# Designing a minibinder for an AraC effector-binding domain

A binder for this site has to cover aromatic and aliphatic side chains that lie among charged ones, spread over helices, strands and loops. Burying the nonpolar surface can pay, but burying a charge without a partner costs energy. The target was an AraC effector-binding domain-containing protein from Macrococcus, and the binder was a 64-residue miniprotein with three helices. All structures and binding effects described here were computed, not measured.

Target sequence: MTYKVVSLGAFYLSGLKREFTTETMGEIKPLWDDLEQNGTLADLQTLNDVDTLKGHIGACIKTEPSEHLSYLISVATIEPHEKYETAYIPASEWVVFDAIGPIPTAIQETFEYIYGTWFKDAPFRPLQTTDLEFYPLDMYFETENPKVEIWIPVERK

Starting binder: MTDEEERLFRYALAAIAHGDPAFAESALRELEEEYGEDPEALPEPLREMREAALELVERAEREQ

Co-folded model of the target and the binder:
């Protein structure tokens, strides 16, 4: 599986943050559907001004010590926006993998490869910020083989 | 956390966030390979992730 390295300055994830537990994880997909249907994803897109990340972003953060997972459905923005909740993303390098195929299976298999195989011998260490599930705008034109990008914040060993 | 601890933490976090029992089982096997079956051998952040991954797997087994 090929990857690319991208260097980005600091930015924000601007969007909606929701809390989930292991019992309520199944509600994440319907949340994406609701936000599409009510126009929120389109509104977020109007704020999206980080050129390398044109599309929607899902990010999961575990808050310590908690059974809750914080999940953010967002876009990348140069500035925070008062209409939406924001998370600050520091400048870093990223390794980027393509997850190609049926969703969610392609994403799950890509994460398994990255953390179960690739990182064992990689010249990088993962940073403690957050991984990004990046849904590029042009993936909406793919019907049989959608492409999602998995962005992992890293530094060289 | 060490690089290995961070890798395993993020592996488990991805599995839990996706809510998939098979993915959670893969993360649990990786934790067992590195630290054995004794939960007291795990650093605290990994122990919390192990418990969450186990809950996903156990719930799926109850629902079969």
């Amino acid at each position: 599986m090929t990857y690319k390295v991208v260097s980005l300055g600091a930015f924000y994830l601007s969007g909606l943050k929701r809390e989930f537990t292991t019992e309520t994880m199944g509600e994440i997909k319907p949340l994406w559907d609701d936000l599409e249907q009510n126009g929120t994803l389109a509104d977020l897109q109007t704020l999206n001004d980080v050129d390398t990340l044109k599309g929607h972003i899902g990010a999961c953060i575990k808050t310590e010590p908690s059974e809750h997972l914080s999940y953010l459905i967002s876009v990348a923005t140069i500035e925070p926006h008062e209409k939406y909740e924001t998370a600050y993303i520091p400048a870093s390098e990223w390794v980027v993998f393509d997850a190609i195929g049926p969703i969610p299976t392609a994403i799950q298999e890509t994460f398994e490869y990255i953390y179960g195989t690739w990182f064992k011998d990689a010249p990088f260490r993962p940073l403690q910020t957050t991984d990004l599930e990046f849904y590029p705008l042009d993936m909406y034109f793919e019907t049989e083989n959608p492409k999602v990008e998995i962005w992992i914040p890293v530094e060289r060993k | 956390m060490t690089d290995e601890e961070e890798r395993l933490f993020r592996y488990a976090l991805a599995a839990i966030a996706h809510g998939d029992p098979a993915f959670a089982e893969s993360a649990l096997r990786e934790l067992e390979e590195e630290y054995g079956e004794d939960p007291e051998a795990l650093p605290e952040p990994l122990r919390e992730m192990r418990e969450a991954a186990l809950e996903l797997v156990e719930r799926a087994e109850r629902e079969q």

Each trial applied one or two swaps to the running best, initially the starting binder, and was compared with it.

## The first helix against the target's helical face

Trial 1 made the swap Y11R in the binder's first helix, where Tyr11 lay against target Glu112, Tyr115 and Gly116. The variant was predicted to bind worse and was dropped. Arg11 kept the contacts with Tyr115 and Gly116 and formed a salt bridge with Glu112. Glycine leaves a helix surface open, and a flat ring probably covered it better than a flexible chain.

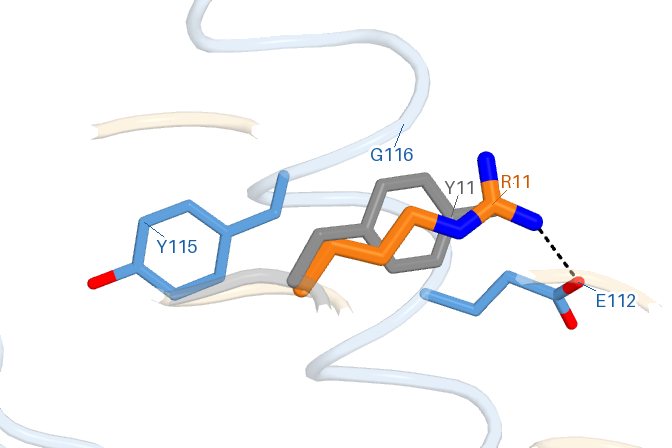
Y11R near target Glu112, Tyr115 and Gly116, with the old side chain gray, the new one orange and target residues blue. Dashes in these pictures mark polar contacts in a single prediction; some don't hold up in repeat predictions, and the text doesn't count them.

Trial 2, Y11N/R59Q, replaced the same tyrosine along with third-helix Arg59, which touched target Glu23 and hydrogen-bonded to the backbone of Thr22. The predicted effect on binding was strongly unfavorable. No reliable placement of the binder emerged, and either shortened side chain could have been responsible.

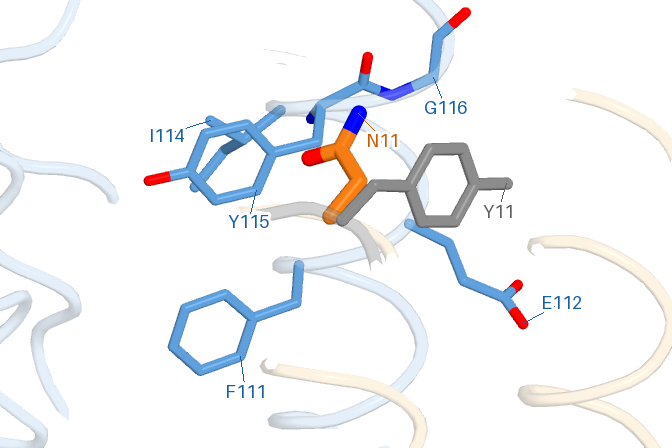
Y11N laid onto the earlier design's pose, near target Glu112, Tyr115 and Gly116.

## The second helix and its neighbors

Trial 3 was F23Y/E30A, both in the second helix. Phe23 rested on target Gln108, Phe111 and Glu112, while Glu30 formed a salt bridge with target Lys120. Applied to this binder, the pair was predicted to be detrimental. Tyr23 traded Phe111 for target Glu109, and Ala30 made no lasting contact. Losing either the aromatic contact or the ion pair could explain the result.

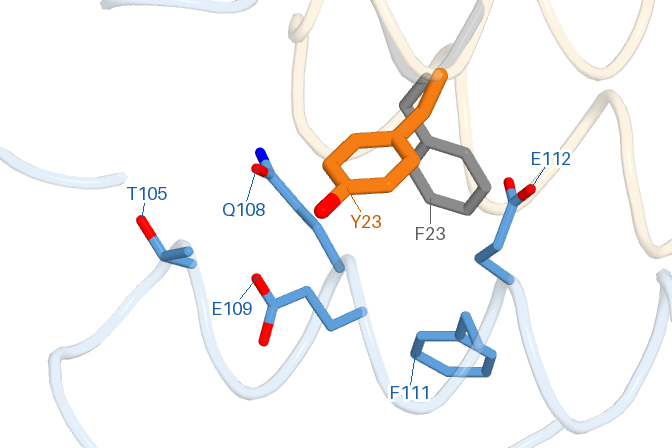
F23Y near target Gln108, Glu109, Phe111 and Glu112.

Trial 4, H18R/F23Y, combined that Phe23 swap with one at first-helix His18, which touched target Ile107, Gln108 and Phe111 and hydrogen-bonded to Glu133. With these swaps, the complex was expected to form far less readily. The binder's position became uncertain. A long cation may have suited this partly nonpolar patch poorly, although its effect was not isolated.

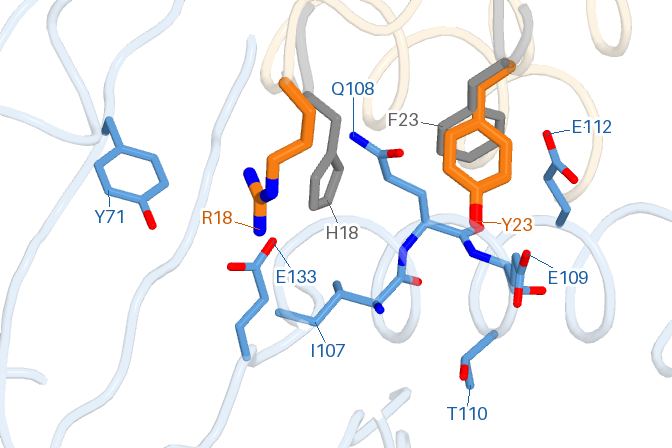
H18R/F23Y laid onto the earlier design's pose, near target Ile107, Gln108, Glu112 and Glu133.

Trial 5 made the swap F9V at a first-helix residue that only grazed target Lys62. The variant was predicted to bind worse. Val9 had no persistent target contact, while binder Arg10 gained one with target Pro126. These contacts explained little, though valine's low helix propensity may have mattered.

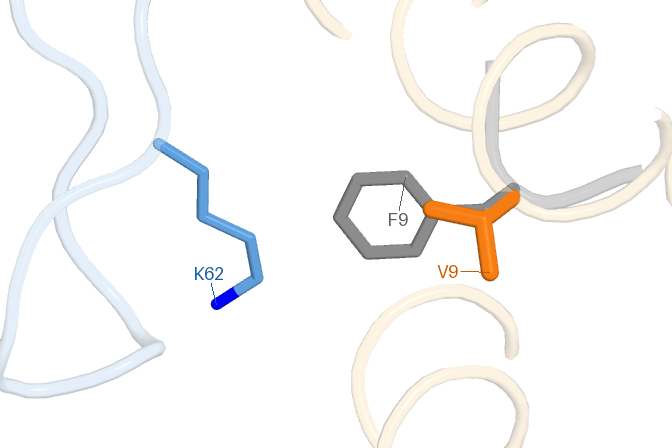
F9V near target Lys62.

Trial 6, S26H/L56Q, changed second-helix Ser26, which brushed target Glu112, and third-helix Leu56, which brushed target Thr22. The computed effect on binding was strongly unfavorable. No dependable pose was found, and such light contacts did not explain why. Histidine might have crowded the interface, or glutamine might have loosened the binder's fold.

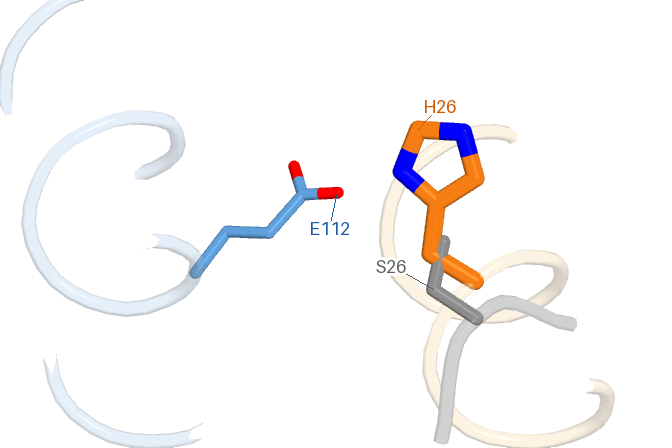
S26H near target Glu112.

## The first helix beside the target's strands

Trial 7 introduced A17R where the small Ala17 touched only Cys60, on a target strand. Applied to this binder, the swap was predicted to be beneficial, and the variant became the running best. Arg17 reached target Ile28, Cys60, Tyr71 and Glu133, with a hydrogen bond to Tyr71 and a salt bridge to Glu133. Its hydrocarbon stem apparently filled vacant space while its charged tip found polar partners.

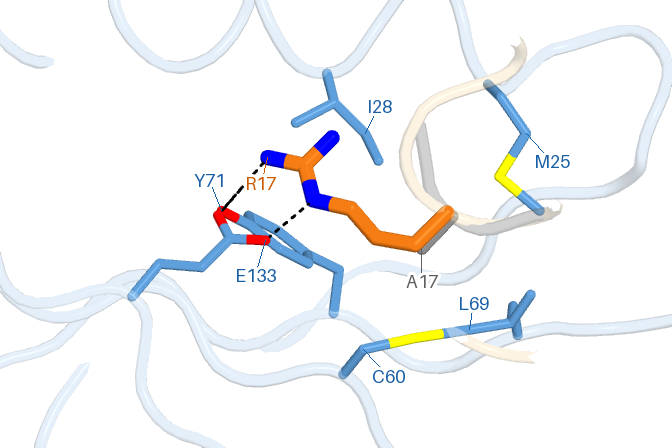
A17R near target Ile28, Cys60, Tyr71 and Glu133.

Trial 8, Y11K/H18N, replaced two rings: Tyr11, over target Glu112, Tyr115 and Gly116, and His18, against target Ile107, Gln108 and Phe111 and bonded to Glu133. The complex was expected to form far less readily. The binder could not be placed with confidence, perhaps because too much surface coverage was lost at once.

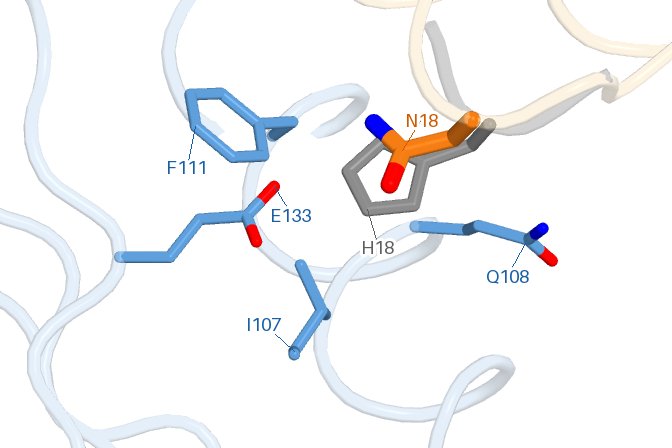
H18N near target Ile107, Gln108, Phe111 and Glu133.

## Around target Tyr115 and the neighboring loop

Trial 9 was R10Q/R59A. Binder Arg10 touched target Tyr115, hydrogen-bonded to the Thr129 backbone and formed a salt bridge with Asp131. Binder Arg59 lay against target Thr22 and Glu23, bonding to the Thr22 backbone. The variant was predicted to bind far worse. Gln10 retained only Tyr115, and Ala59 lost hold of the target. Binder Arg17 also lost its bond to Tyr71, and binder Leu56 its contact with Thr22. Releasing two separate target loops together probably destabilized the interface.

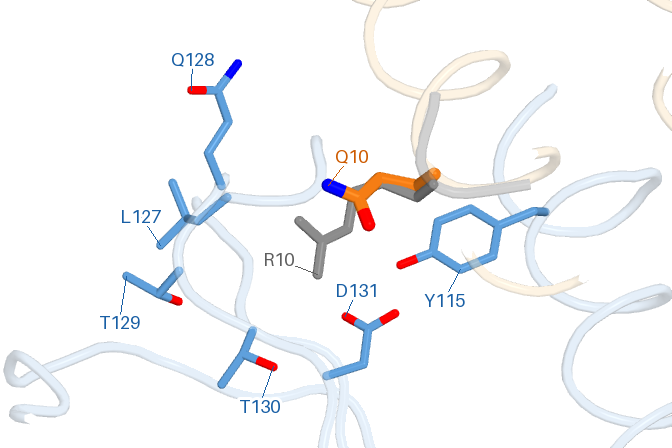
R10Q near target Tyr115, Thr129 and Asp131.

Trial 10, R10Y/R59N, replaced the same arginines, with their links to target Asp131, Thr129 and Thr22. The predicted effect on binding was strongly unfavorable. No trustworthy pose remained to inspect, but neither neutral replacement could have supplied a salt bridge.

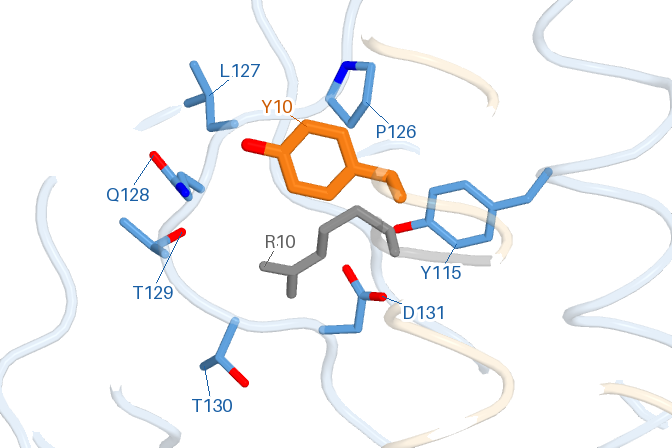
R10Y near target Tyr115, Thr129 and Asp131.

Trial 11 applied Y11R to the running best, which now carried Arg17. Tyr11 still covered target Glu112, Tyr115 and Gly116. Here the swap was predicted to be highly detrimental to binding, and the binder's placement became unreliable. This supported a need for the ring and showed that the size of a penalty could depend on the surrounding sequence.

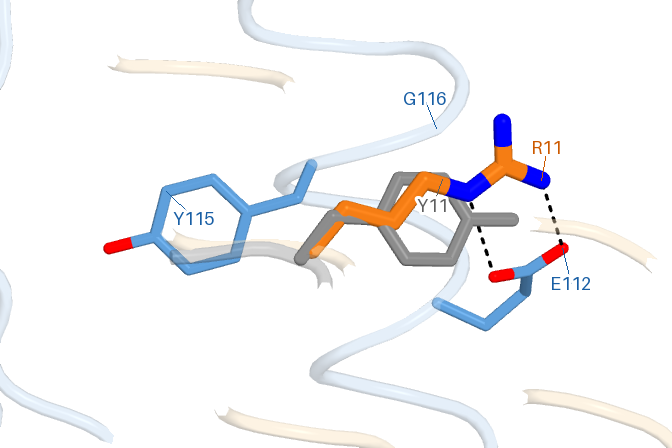
Y11R near target Glu112, Tyr115 and Gly116.

Trial 12, E6Q/Y11K, changed that tyrosine together with first-helix Glu6, which touched target Pro126 and Gln128 and hydrogen-bonded to the latter. The complex was expected to form less readily. Gln6 only skimmed the target, and Lys11 kept Tyr115 and Gly116 but lost Glu112. Binder His18 gained a backbone hydrogen bond with target Gln108, but binder Arg7, Leu13 and Arg17 each lost some packing. The missing ring was a plausible cause, though Gln6 may have contributed.

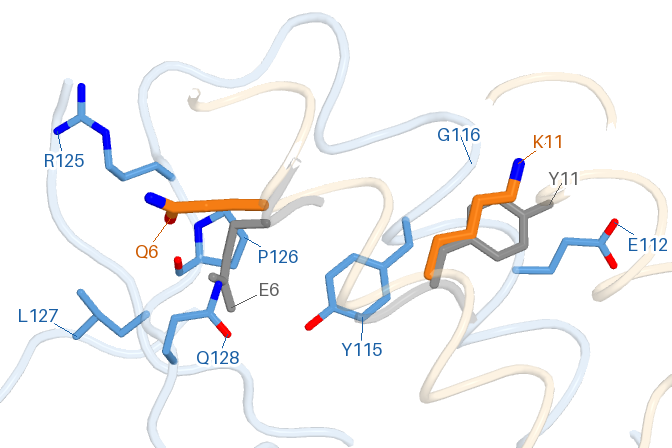
E6Q/Y11K near target Glu112, Tyr115, Gly116, Pro126 and Gln128.

## The middle of the first helix

Trial 13 was A12L/A14H. Ala12 had no regular contact with the target, and Ala14 touched target Phe111. The variant was predicted to bind better and became the running best. Leu12 stayed clear of the target, whereas His14 lay against Phe111, Tyr115 and Asp131 and hydrogen-bonded to Asp131. Binder Arg17 lost its packing against Glu133, and binder Leu56 against Thr22. A polar ring seemed well suited to two aromatics and an acid, although Leu12 could have helped through the fold.

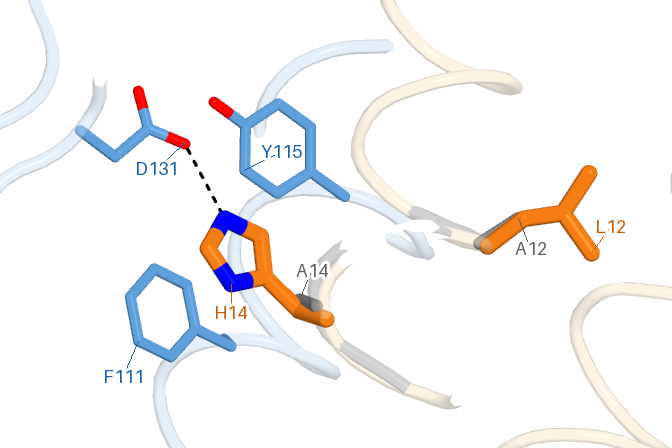
A12L/A14H near target Phe111, Tyr115 and Asp131.

Trial 14 made R10Q alone. Arg10 now touched target Tyr115 and bonded to the backbone of Gln128 and Thr129, without its earlier salt bridge. The computed effect on binding was roughly neutral, so the running best kept its arginine. Gln10 held only Tyr115. With His14 engaging Asp131, Arg10 may have become dispensable. Alternatively, the loss in trial 9 may have come mostly from R59A.

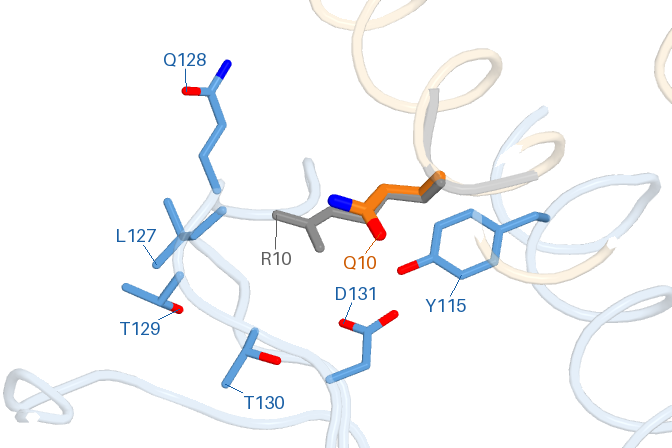
R10Q near target Tyr115, Gln128, Thr129 and Asp131.

Trial 15, H14D, replaced the histidine that touched target Phe111 and Tyr115 and bonded to Asp131. Applied to this binder, it was predicted to be detrimental. Asp14 still met both rings but brought a negative charge close to Asp131, and binder Leu13 lost contact with target Cys60. Repulsion in place of a hydrogen bond was the likely cause.

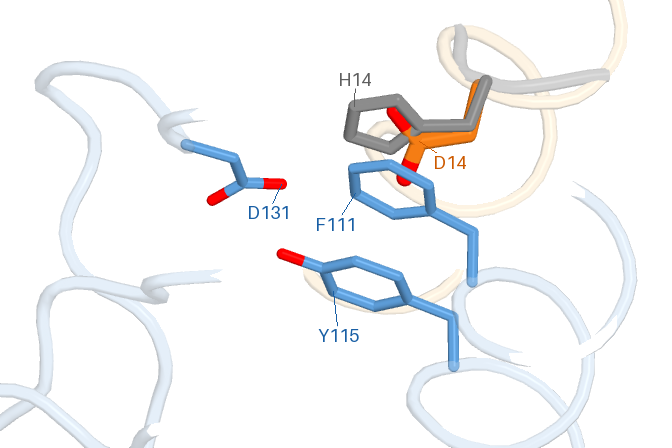
H14D near target Phe111, Tyr115 and Asp131.

## Along the target's helices

Trial 16 was H18L/E30D. His18 by then touched target Ile107 and Gln108 but no longer bonded to Glu133, and Glu30 paired with target Lys120. With both swaps, the complex was expected to form more readily, and the variant became the running best. Leu18 kept the same neighbors, and Asp30 kept the salt bridge. The contacts therefore did not explain the gain. Leucine may have been cheaper to bury than an unpaired histidine, but neither swap was tested alone.

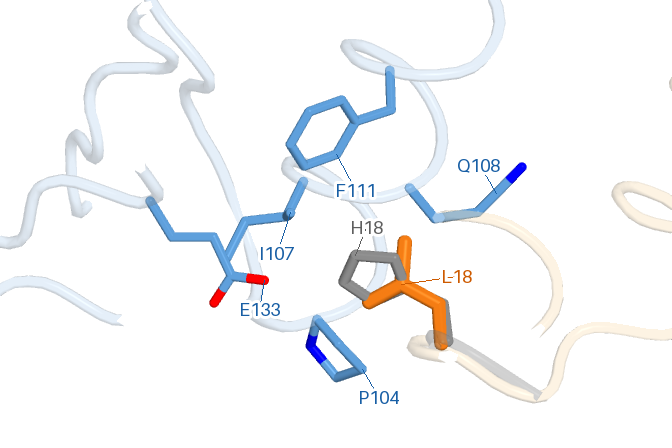
H18L near target Ile107, Gln108 and Phe111.

Trial 17, D3E/H14A, changed Asp3, which formed a salt bridge with target Arg125, and His14, which engaged target Phe111, Tyr115 and Asp131. The variant was predicted to bind far worse. The binder adopted a different pose, in which Glu3 had no stable contact and Ala14 grazed target Met25 and Leu69. Both original residues may have helped set the first helix in place.

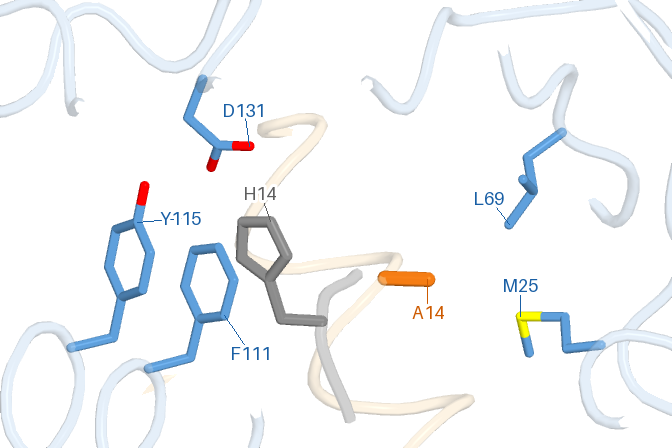
H14A with target Met25, Leu69, Phe111, Tyr115 and Asp131.

Trial 18 was R7S/F23L. Binder Arg7 touched target Tyr115, Phe119 and Lys120 and bonded to the Tyr115 backbone, with its charge close to that of Lys120. Binder Phe23 touched target Gln108, Phe111 and Glu112. The predicted effect on binding was about neutral, and the swaps were not kept. Ser7 retained only Tyr115, and Leu23 only Glu112. Elsewhere, binder Arg10, Ile16 and Arg17 gained packing, while Arg10 lost a hydrogen bond and Tyr11 lost contact with Glu112. Those gains, or relief of the repulsion with Lys120, may have offset the losses.

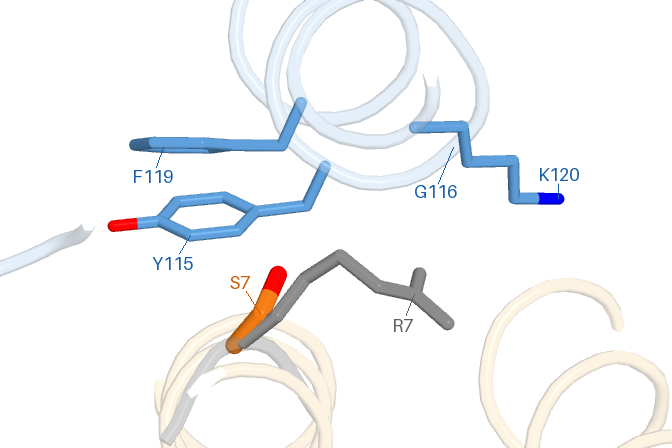
R7S near target Tyr115, Phe119 and Lys120.

## The complete interface

The best design overall came from trial 16 and carried A12L/A14H/A17R/H18L/E30D. It was predicted to bind far better than the starting binder, with a confidently modelled interface.

Final binder: MTDEEERLFRYLLHAIRLGDPAFAESALRDLEEEYGEDPEALPEPLREMREAALELVERAEREQ

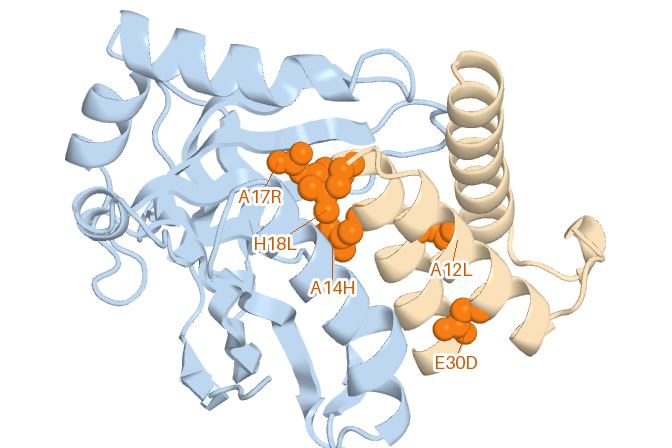
The final complex, with the target pale blue, the binder pale orange and side chains that differ from the start as orange spheres.

The predictions favored an interface carried by the binder's first helix. Position 11 suited an aromatic ring over target Tyr115 and Gly116. Position 14 suited a ring able to donate a hydrogen bond to target Asp131. Position 17 suited a long cation reaching target Tyr71 and Glu133, the only gain traced to a single swap. Nonpolar binder residues at 13 and 16 covered target Leu69, and leucine at 18 lay against target Ile107.

Around this core, the favored design kept acids at binder positions 3 and 30, opposite target Arg125 and Lys120, along with Phe9 and with Arg59 at target Thr22. Apart from Phe9, that evidence came from paired swaps. Binder positions 7, 10 and 23 tolerated smaller side chains in the later designs.

The predictions argued against trading Tyr11 for a flexible cation, even to gain a salt bridge, against placing an acid beside target Asp131, and against removing the binder's arginines at 10 and 59 together.